A tryptophan on a helix is the most distinctive residue of this site on the Mut7-C RNAse domain-containing protein from a Thermoproteota archaeon. Methionines, tyrosines and charged side chains share the surface with it.

The target sequence was: MRKLKFLVDAMLGHIARWLRVLGIDAMDYRQCGLDDEALLKCAKRSGRIVLTRDSDLYARARKLGVRAILLSTDDIVGALAELSKELGIPLEIDLSKTRCPMCNTPLKRKRSSEVRGIPDGVKRRFQFVYVCEGCGKVYWTGSHYDRMKETLERVRKRARQL

The starting design, an 86-residue minibinder, was: MTKEEARAKAAKRLEEIGLTPEQTEKIMKLADKIFNGDYDFLIEGDSPEAIKEAAELIKDVAKKVGVPEDLYEKVIDIILEYKAAL

Backbone model:
């Protein structure tokens, strides 16, 4: 299966972050600029699929030979289900492949005892944490992770009902 | 106050400071995503880092949709007050 790479519209930042958690390479305006012209040049140069709800940006991408998806919704469950149907994106989190939700850099698993700047309670609860060496943020599988897994179950159910 | 009332108040305030209806709706859609927890990976709780990230998201979208720079701080304040009211 071909690896999917996205360039995500500024209005869809929440979707970009979800794609990164799912292990999918998803750039946005922070890497390519807010300007639509810069975004489209970035997408064409890198071979990325543009994700947007802006019909004008979608049409411009098509004229430039850039593949684009015009999402019908920005609701997380609906949008991820749509992308699963259209492109077959994975709908299960694989922590060995997860990317930083903030900056798209692949995360590295590290022992929590070896990581500075995280609360002692986190070190006691979690033997491993996930570190972004690009921006320095640290993540762990707490209650937010559990809620994301519940959301993905709803995505899988929605995708099956299509 | 209900979530719908708080949302309507925030939208009215955005238009009162000069945003167009289109700009207002785009900002309010972002606020809804922030409030619904869609960005919670990095905007968890009321930490200074979470508040700073929310403010940066609001500013980036305000810039994208054509809001004048001199209004960014007011837009941020209105949306953070909306989030806090719920």
């Amino acid at each position: 299966m071909r690896k999917l790479k996205f360039l995500v519209d500024a209005m869809l930042g929440h979707i970009a972050r979800w794609l990164r958690v799912l292990g999918i390479d998803a750039m946005d305006y922070r890497q390519c600029g807010l300007d639509d012209e810069a975004l489209l040049k970035c997408a064409k140069r890198s071979g990325r699929i543009v994700l947007t709800r802006d019909s004008d940006l979608y049409a411009r991408a098509r004229k430039l030979g850039v593949r684009a998806i015009l999402l019908s919704t920005d609701d997380i469950v609906g949008a991820l289900a749509e992308l699963s149907k259209e492109l077959g994106i994975p709908l299960e989190i694989d922590l060995s492949k997860t990317r930083c939700p903030m900056c798209n850099t692949p995360l590295k698993r590290k022992r929590s005892s070896e990581v500075r700047g995280i609360p002692d309670g986190v070190k006691r609860r979690f033997q491993f944490v996930y570190v972004c060496e690009g921006c320095g943020k640290v993540y762990w599988t707490g209650s937010h992770y559990d809620r994301m897994k519940e959301t993905l179950e709803r995505v899988r159910k929605r995708a099956r009902q299509l | 106050m209900t979530k719908e009332e708080a949302r309507a108040k925030a939208a009215k305030r955005l238009e009162e400071i000069g945003l167009t209806p289109e700009q207002t709706e785009k900002i309010m859609k972002l606020a809804d995503k922030i409030f619904n927890g869609d960005y919670d990976f990095l905007i968890e709780g009321d930490s200074p880092e979470a508040i700073k990230e929310a403010a940066e998201l609001i500013k980036d979208v305000a810039k994208k949709v054509g809001v004048p720079e001199d209004l960014y701080e007011k837009v941020i304040d209105i949306i953070l007050e909306y989030k806090a009211a719920l």

All structures and outcomes here were computed from models of the interface, and none was measured. Each variant was built on the best design so far, called the baseline, and compared with it.

## Variant 1: K33→N + D38→E

The starting design could not be placed reliably on the target, so its K33, on helix 2, and D38, in the following loop, had no known partners. With both mutated, predicted binding stayed about the same, and the baseline was kept. N33 hydrogen-bonded to the target's D74 and M11 backbone and lay against H14, while E38 found no lasting partner.

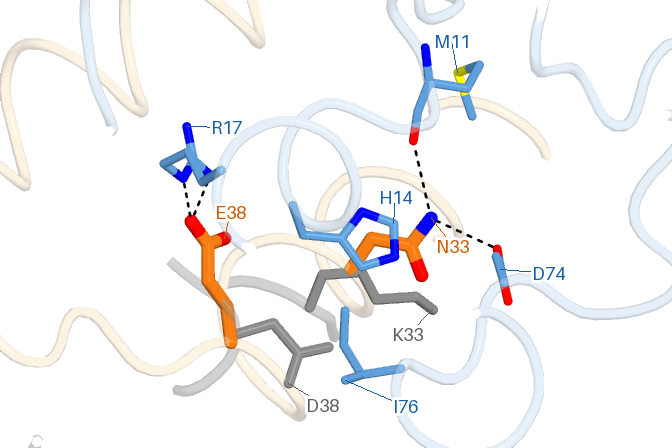
K33→N + D38→E, with old side chains gray, new ones orange, and target M11, H14, R17, D74 and I76 blue. Each close-up shows one of several predicted models, with close polar atoms joined by dashes; the text follows the consensus of the predictions, so the two can differ.

## Variant 2: E56→Q

Binder E56, on helix 3, likewise had no assignable contacts. Relative to the baseline, E56→Q made the predicted interaction stronger, and it was carried forward. Q56 only grazed target R30, too little to explain the gain.

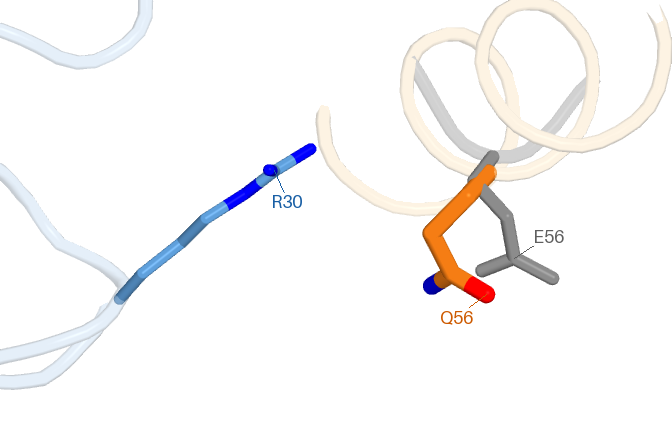
E56→Q beside target R30.

## Variant 3: Y39→F + F41→E + V61→A

Binder Y39 lay against target G13, H14 and R17, hydrogen-bonding with the last two. Its loop neighbor F41 filled a largely hydrophobic patch formed by target R17, W18, V21, P101 and M148, and V61 on helix 3 touched target M11. Once the binder took on these mutations, its modelled engagement was severely impaired. No reliable placement remained, perhaps because a charge had replaced the ring in that patch without compensation elsewhere.

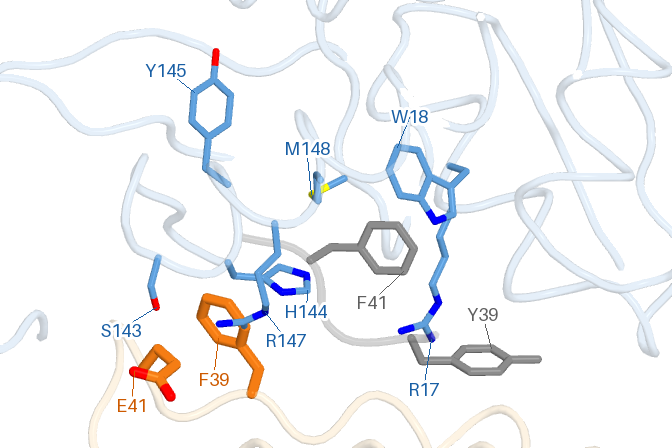
F41→E + Y39→F laid onto the earlier pose, near target R17, W18, H144, R147 and M148.

## Variant 4: D38→E + F41→E

Binder D38 rested on target H14 and I76, while F41 occupied the hydrophobic patch. With both glutamates in place, the binder was predicted to fall far short of the baseline. Its position again became uncertain. The shared F41→E was the natural suspect, although it was never tested alone.

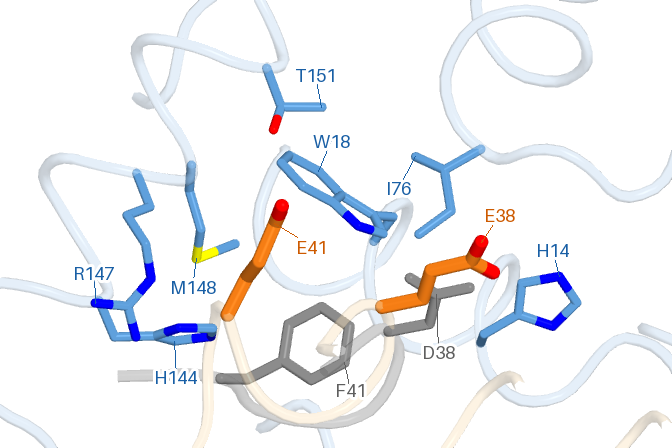
D38→E + F41→E laid onto the earlier pose, near target H14, W18, I76 and M148.

## Variant 5: K29→R + K33→N + F41→E

On binder helix 2, K29 sat near the like charge of target R53, and K33 touched target H14 and formed a salt bridge with D74. Binder F41 still filled the patch. Carrying these mutations, the modelled complex appeared more stable, and it became the baseline.

The binder shifted. R29 took over the salt bridge and touched target M11, though it remained near R53. N33 hydrogen-bonded to the M11 backbone, E41 lay against target R147 and M148, and binder L42 reached target V21 and M148. This rearrangement may have made the loss of F41 tolerable.

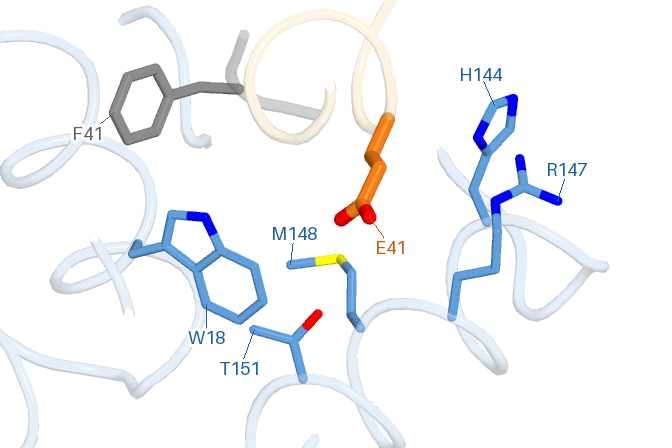
F41→E, with the old binder laid onto the new pose, near target W18, H144, R147, M148 and T151.

## Variant 6: Y39→F

Binder Y39 now leaned only on target R17. Removing its hydroxyl was, as I read the prediction, a loss for binding. F39 kept that contact, while binder E41 lost target M148 and other contacts formed, leaving no clear cause.

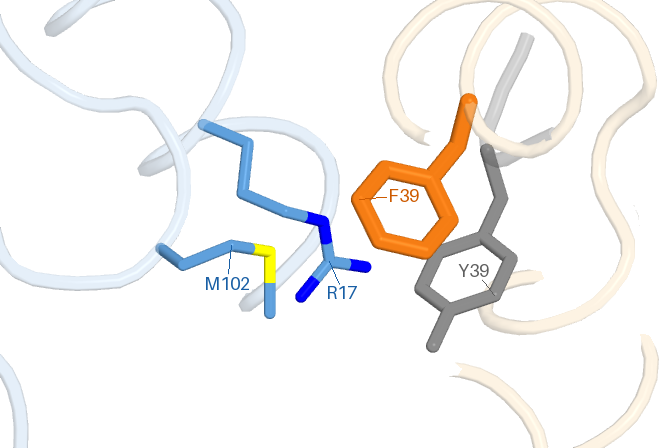
Y39→F near target R17 and M102.

## Variant 7: V61→A

Binder V61 brushed target A10 and M11. When V61→A was applied, predicted binding weakened. A61 touched M11, but binder N33 traded its hydrogen bond to the M11 backbone for one to target D74. The smaller side chain may have let the helices settle less favorably.

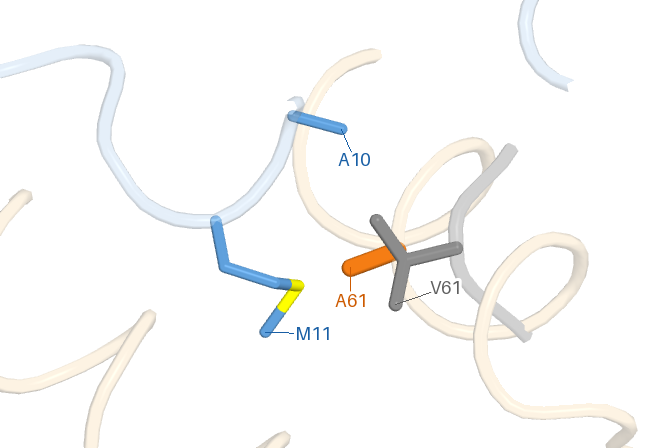
V61→A beside target A10 and M11.

## Variant 8: N33→T + K64→V

Binder N33 bonded to the target's M11 backbone and touched H14 and D74. On helix 3, K64 lay along target L34 and paired with D36. These mutations made the predicted interaction far weaker than the baseline's, with no dependable placement. Valine cannot form a salt bridge, and both new side chains are beta-branched, which suits helices poorly, so either could have contributed.

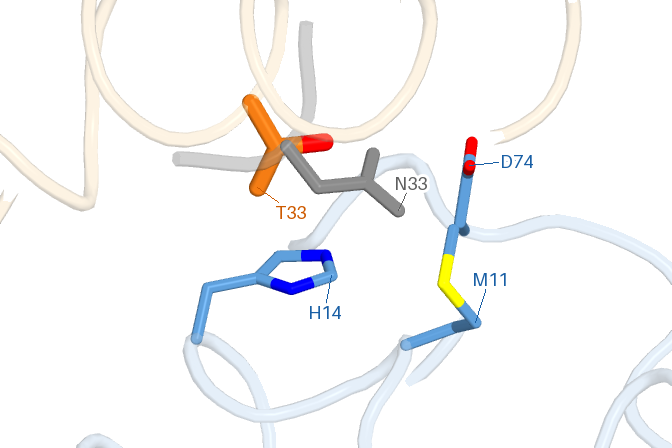
N33→T near target M11, H14 and D74.

## Variant 9: D38→E + E44→G

In the binder's loop, D38 touched target W18, and E44 had no consistent partner. With these mutations, predicted engagement was enhanced, and both were kept. E38 formed a salt bridge with target R154, touched I76 and hydrogen-bonded through its own backbone to W18. Binder L42 moved from target V21 and M148 to M102. Glutamate's reach, glycine's flexibility or both may have helped reseat the loop in this setting.

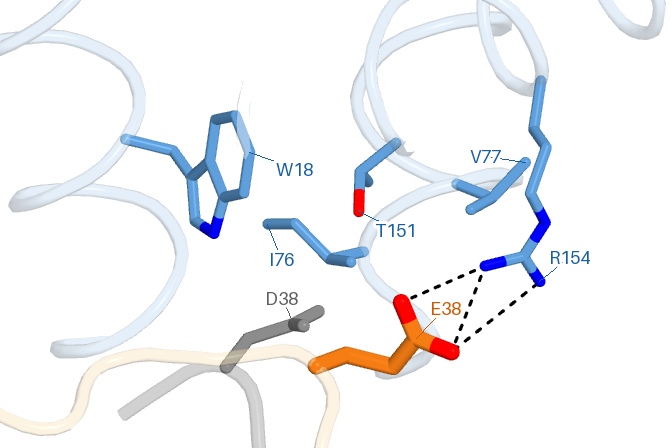
D38→E among target W18, I76, V77, T151 and R154.

## Variant 10: Y39→F + D70→E

By now binder Y39 only skimmed target W18, R147 and T151, and D70 on helix 4 made no lasting contact. With both mutations in place, the binder was predicted to outbind the baseline by a wide margin, and replaced it.

F39 settled against target R17, W18, V21, P101 and M148, the patch once held by binder F41, while E70 stayed out of contact. Burial of the ring probably mattered most, though the pair was not separated here. Y39→F had hurt in variant 6, where the ring met only R17, suggesting that its value depended on the surrounding loop.

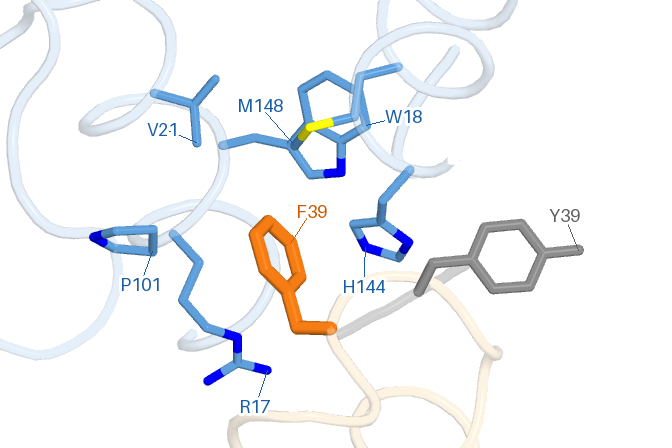
Y39→F, with the old binder laid onto the new pose, among target R17, W18, V21, P101, H144 and M148.

## Variant 11: D40→A

Binder D40, in the loop, had no regular partner on the target. Carrying D40→A, the modelled complex appeared much less stable. A40 made no contact either, but binder L30 lost target M11, L42 lost target P101, and N33 lost its hydrogen bond to target D74. Aspartate often supports turns, so it may have held the loop in shape.

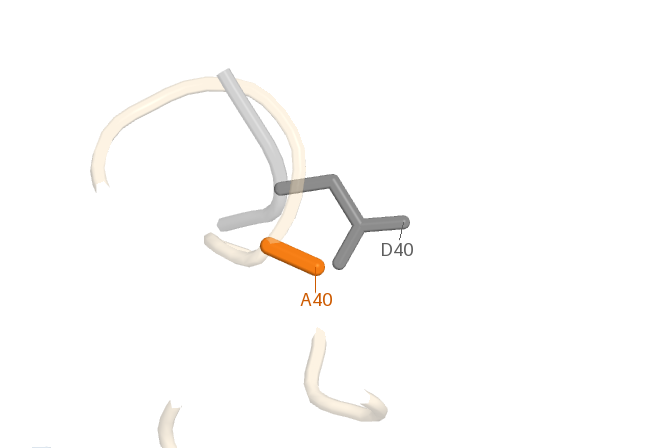
D40→A, with no target residue close enough to draw.

## Variant 12: A54→I + K63→V

On binder helix 3, A54 made no sustained contact and K63 lay against target L34. The prediction made this pair a heavy loss for binding. I54 gained no partner and V63 kept L34, but binder L30 lost target M11 and E38 lost a hydrogen bond to target W18. Two beta-branched residues may have disturbed the helix.

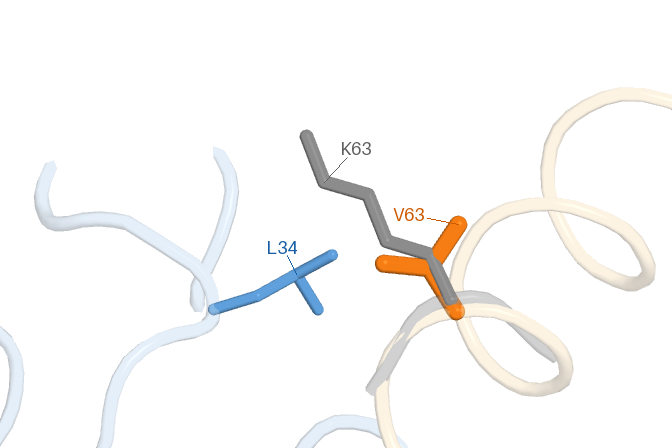
K63→V beside target L34.

## Variant 13: V61→A

In this baseline, binder V61 rested on target A10. When it was shortened, predicted binding weakened again. A61 met target M11 instead, while binder K26 lost M11 and L57 lost target Y29. Valine's bulk plausibly helped set the spacing of helix 3.

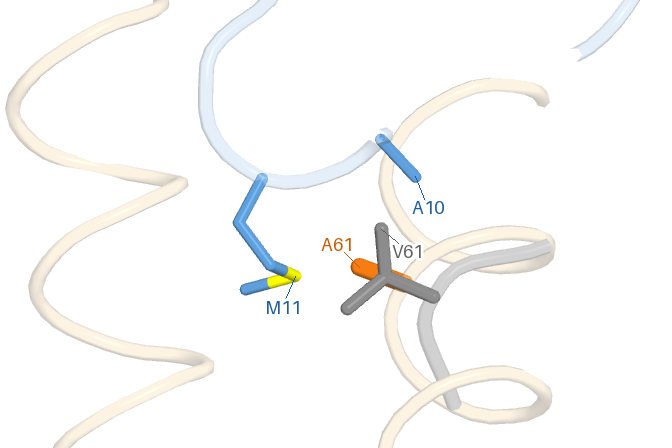
V61→A near target A10 and M11.

## Variant 14: K26→N + E38→K + E53→L

Binder K26, on helix 2, touched target M11, and E38 hydrogen-bonded with target W18 and H144. E53, on helix 3, paired with target R30 and touched M102. Together the mutations made the predicted interaction much weaker, and the binder had no trustworthy position. Removing a salt bridge and reversing a loop charge were plausible causes that could not be told apart.

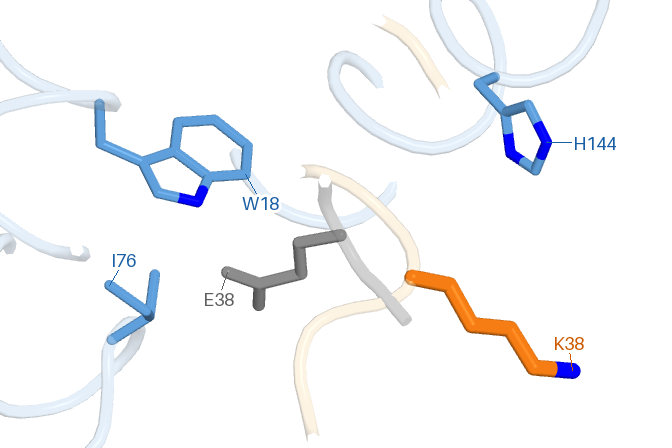
E38→K near target W18, I76 and H144.

## Variant 15: D40→A + K63→V

Binder D40 lacked a stable target partner, whereas K63 touched target L34. Once both were replaced, computed engagement was sharply impaired. V63 still met L34, but binder L42 lost target P101 and M102, and L30 lost target M11. Given its earlier result alone, D40→A could have accounted for the drop.

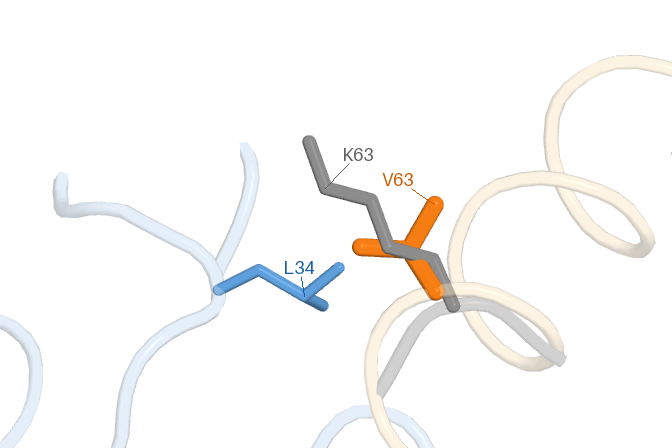
K63→V next to target L34.

## Variant 16: L30→M + D60→E

Binder L30, on helix 2, pressed against target M11, and D60, on helix 3, touched and hydrogen-bonded to target Y29. With both mutations in place, the binder was predicted to underperform the baseline badly, and no convincing arrangement emerged. Both changes kept the chemistry but lengthened the side chain, suggesting that at least one position needed a close fit.

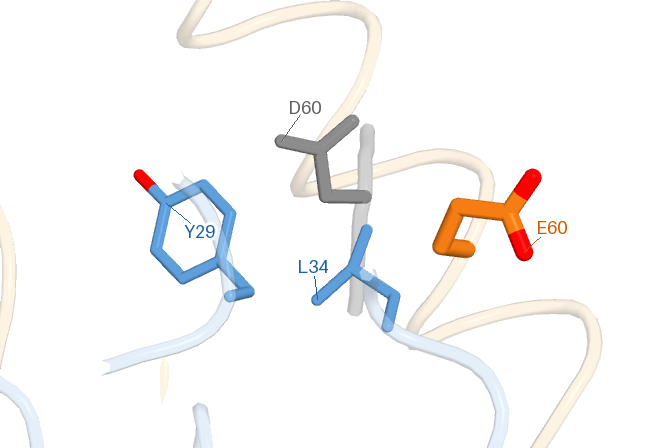
D60→E near target Y29 and L34.

## What the predictions favored

The best design was variant 10, with far better predicted binding than the start and a confidently modelled interface. It carried K29→R + K33→N + D38→E + Y39→F + F41→E + E44→G + E56→Q + D70→E.

Its sequence was: MTKEEARAKAAKRLEEIGLTPEQTEKIMRLADNIFNGEFDELIGGDSPEAIKEAAQLIKDVAKKVGVPEELYEKVIDIILEYKAAL

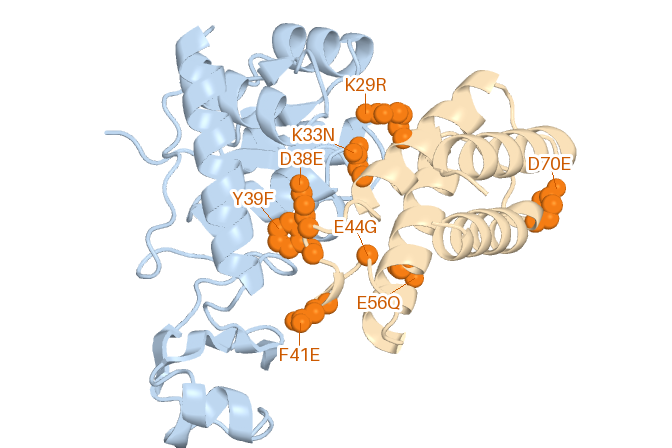
The final complex, with the target pale blue, the binder pale orange and side chains that differ from the start as orange spheres.

The predictions favored an aromatic ring in the hydrophobic patch around target W18, supplied by binder F39. Beside it, E38 offered W18 a hydrogen-bond acceptor, and nonpolar L42 covered target P101, M102, K137 and Y139.

On helix 2, the favored design laid K26 and L30 against target M11 and met target D74 with positive R29 and polar N33. On helix 3, acidic E53 paired with target R30, basic K64 with target D9 and D36, and short D60 hydrogen-bonded to target Y29. Binder L57, V61 and K63 added packing against target Y29, A10 and L34 respectively, and glutamine was preferred to glutamate at 56.

The clearest things to avoid were alanine at binder position 61 and at position 40, even though D40 made no steady contact itself. Less certainly, since they came in combinations, the predictions disfavored new beta-branched residues in the helices, lysine at 38, longer side chains at 30 and 60, and removing the ring from the patch without compensating contacts.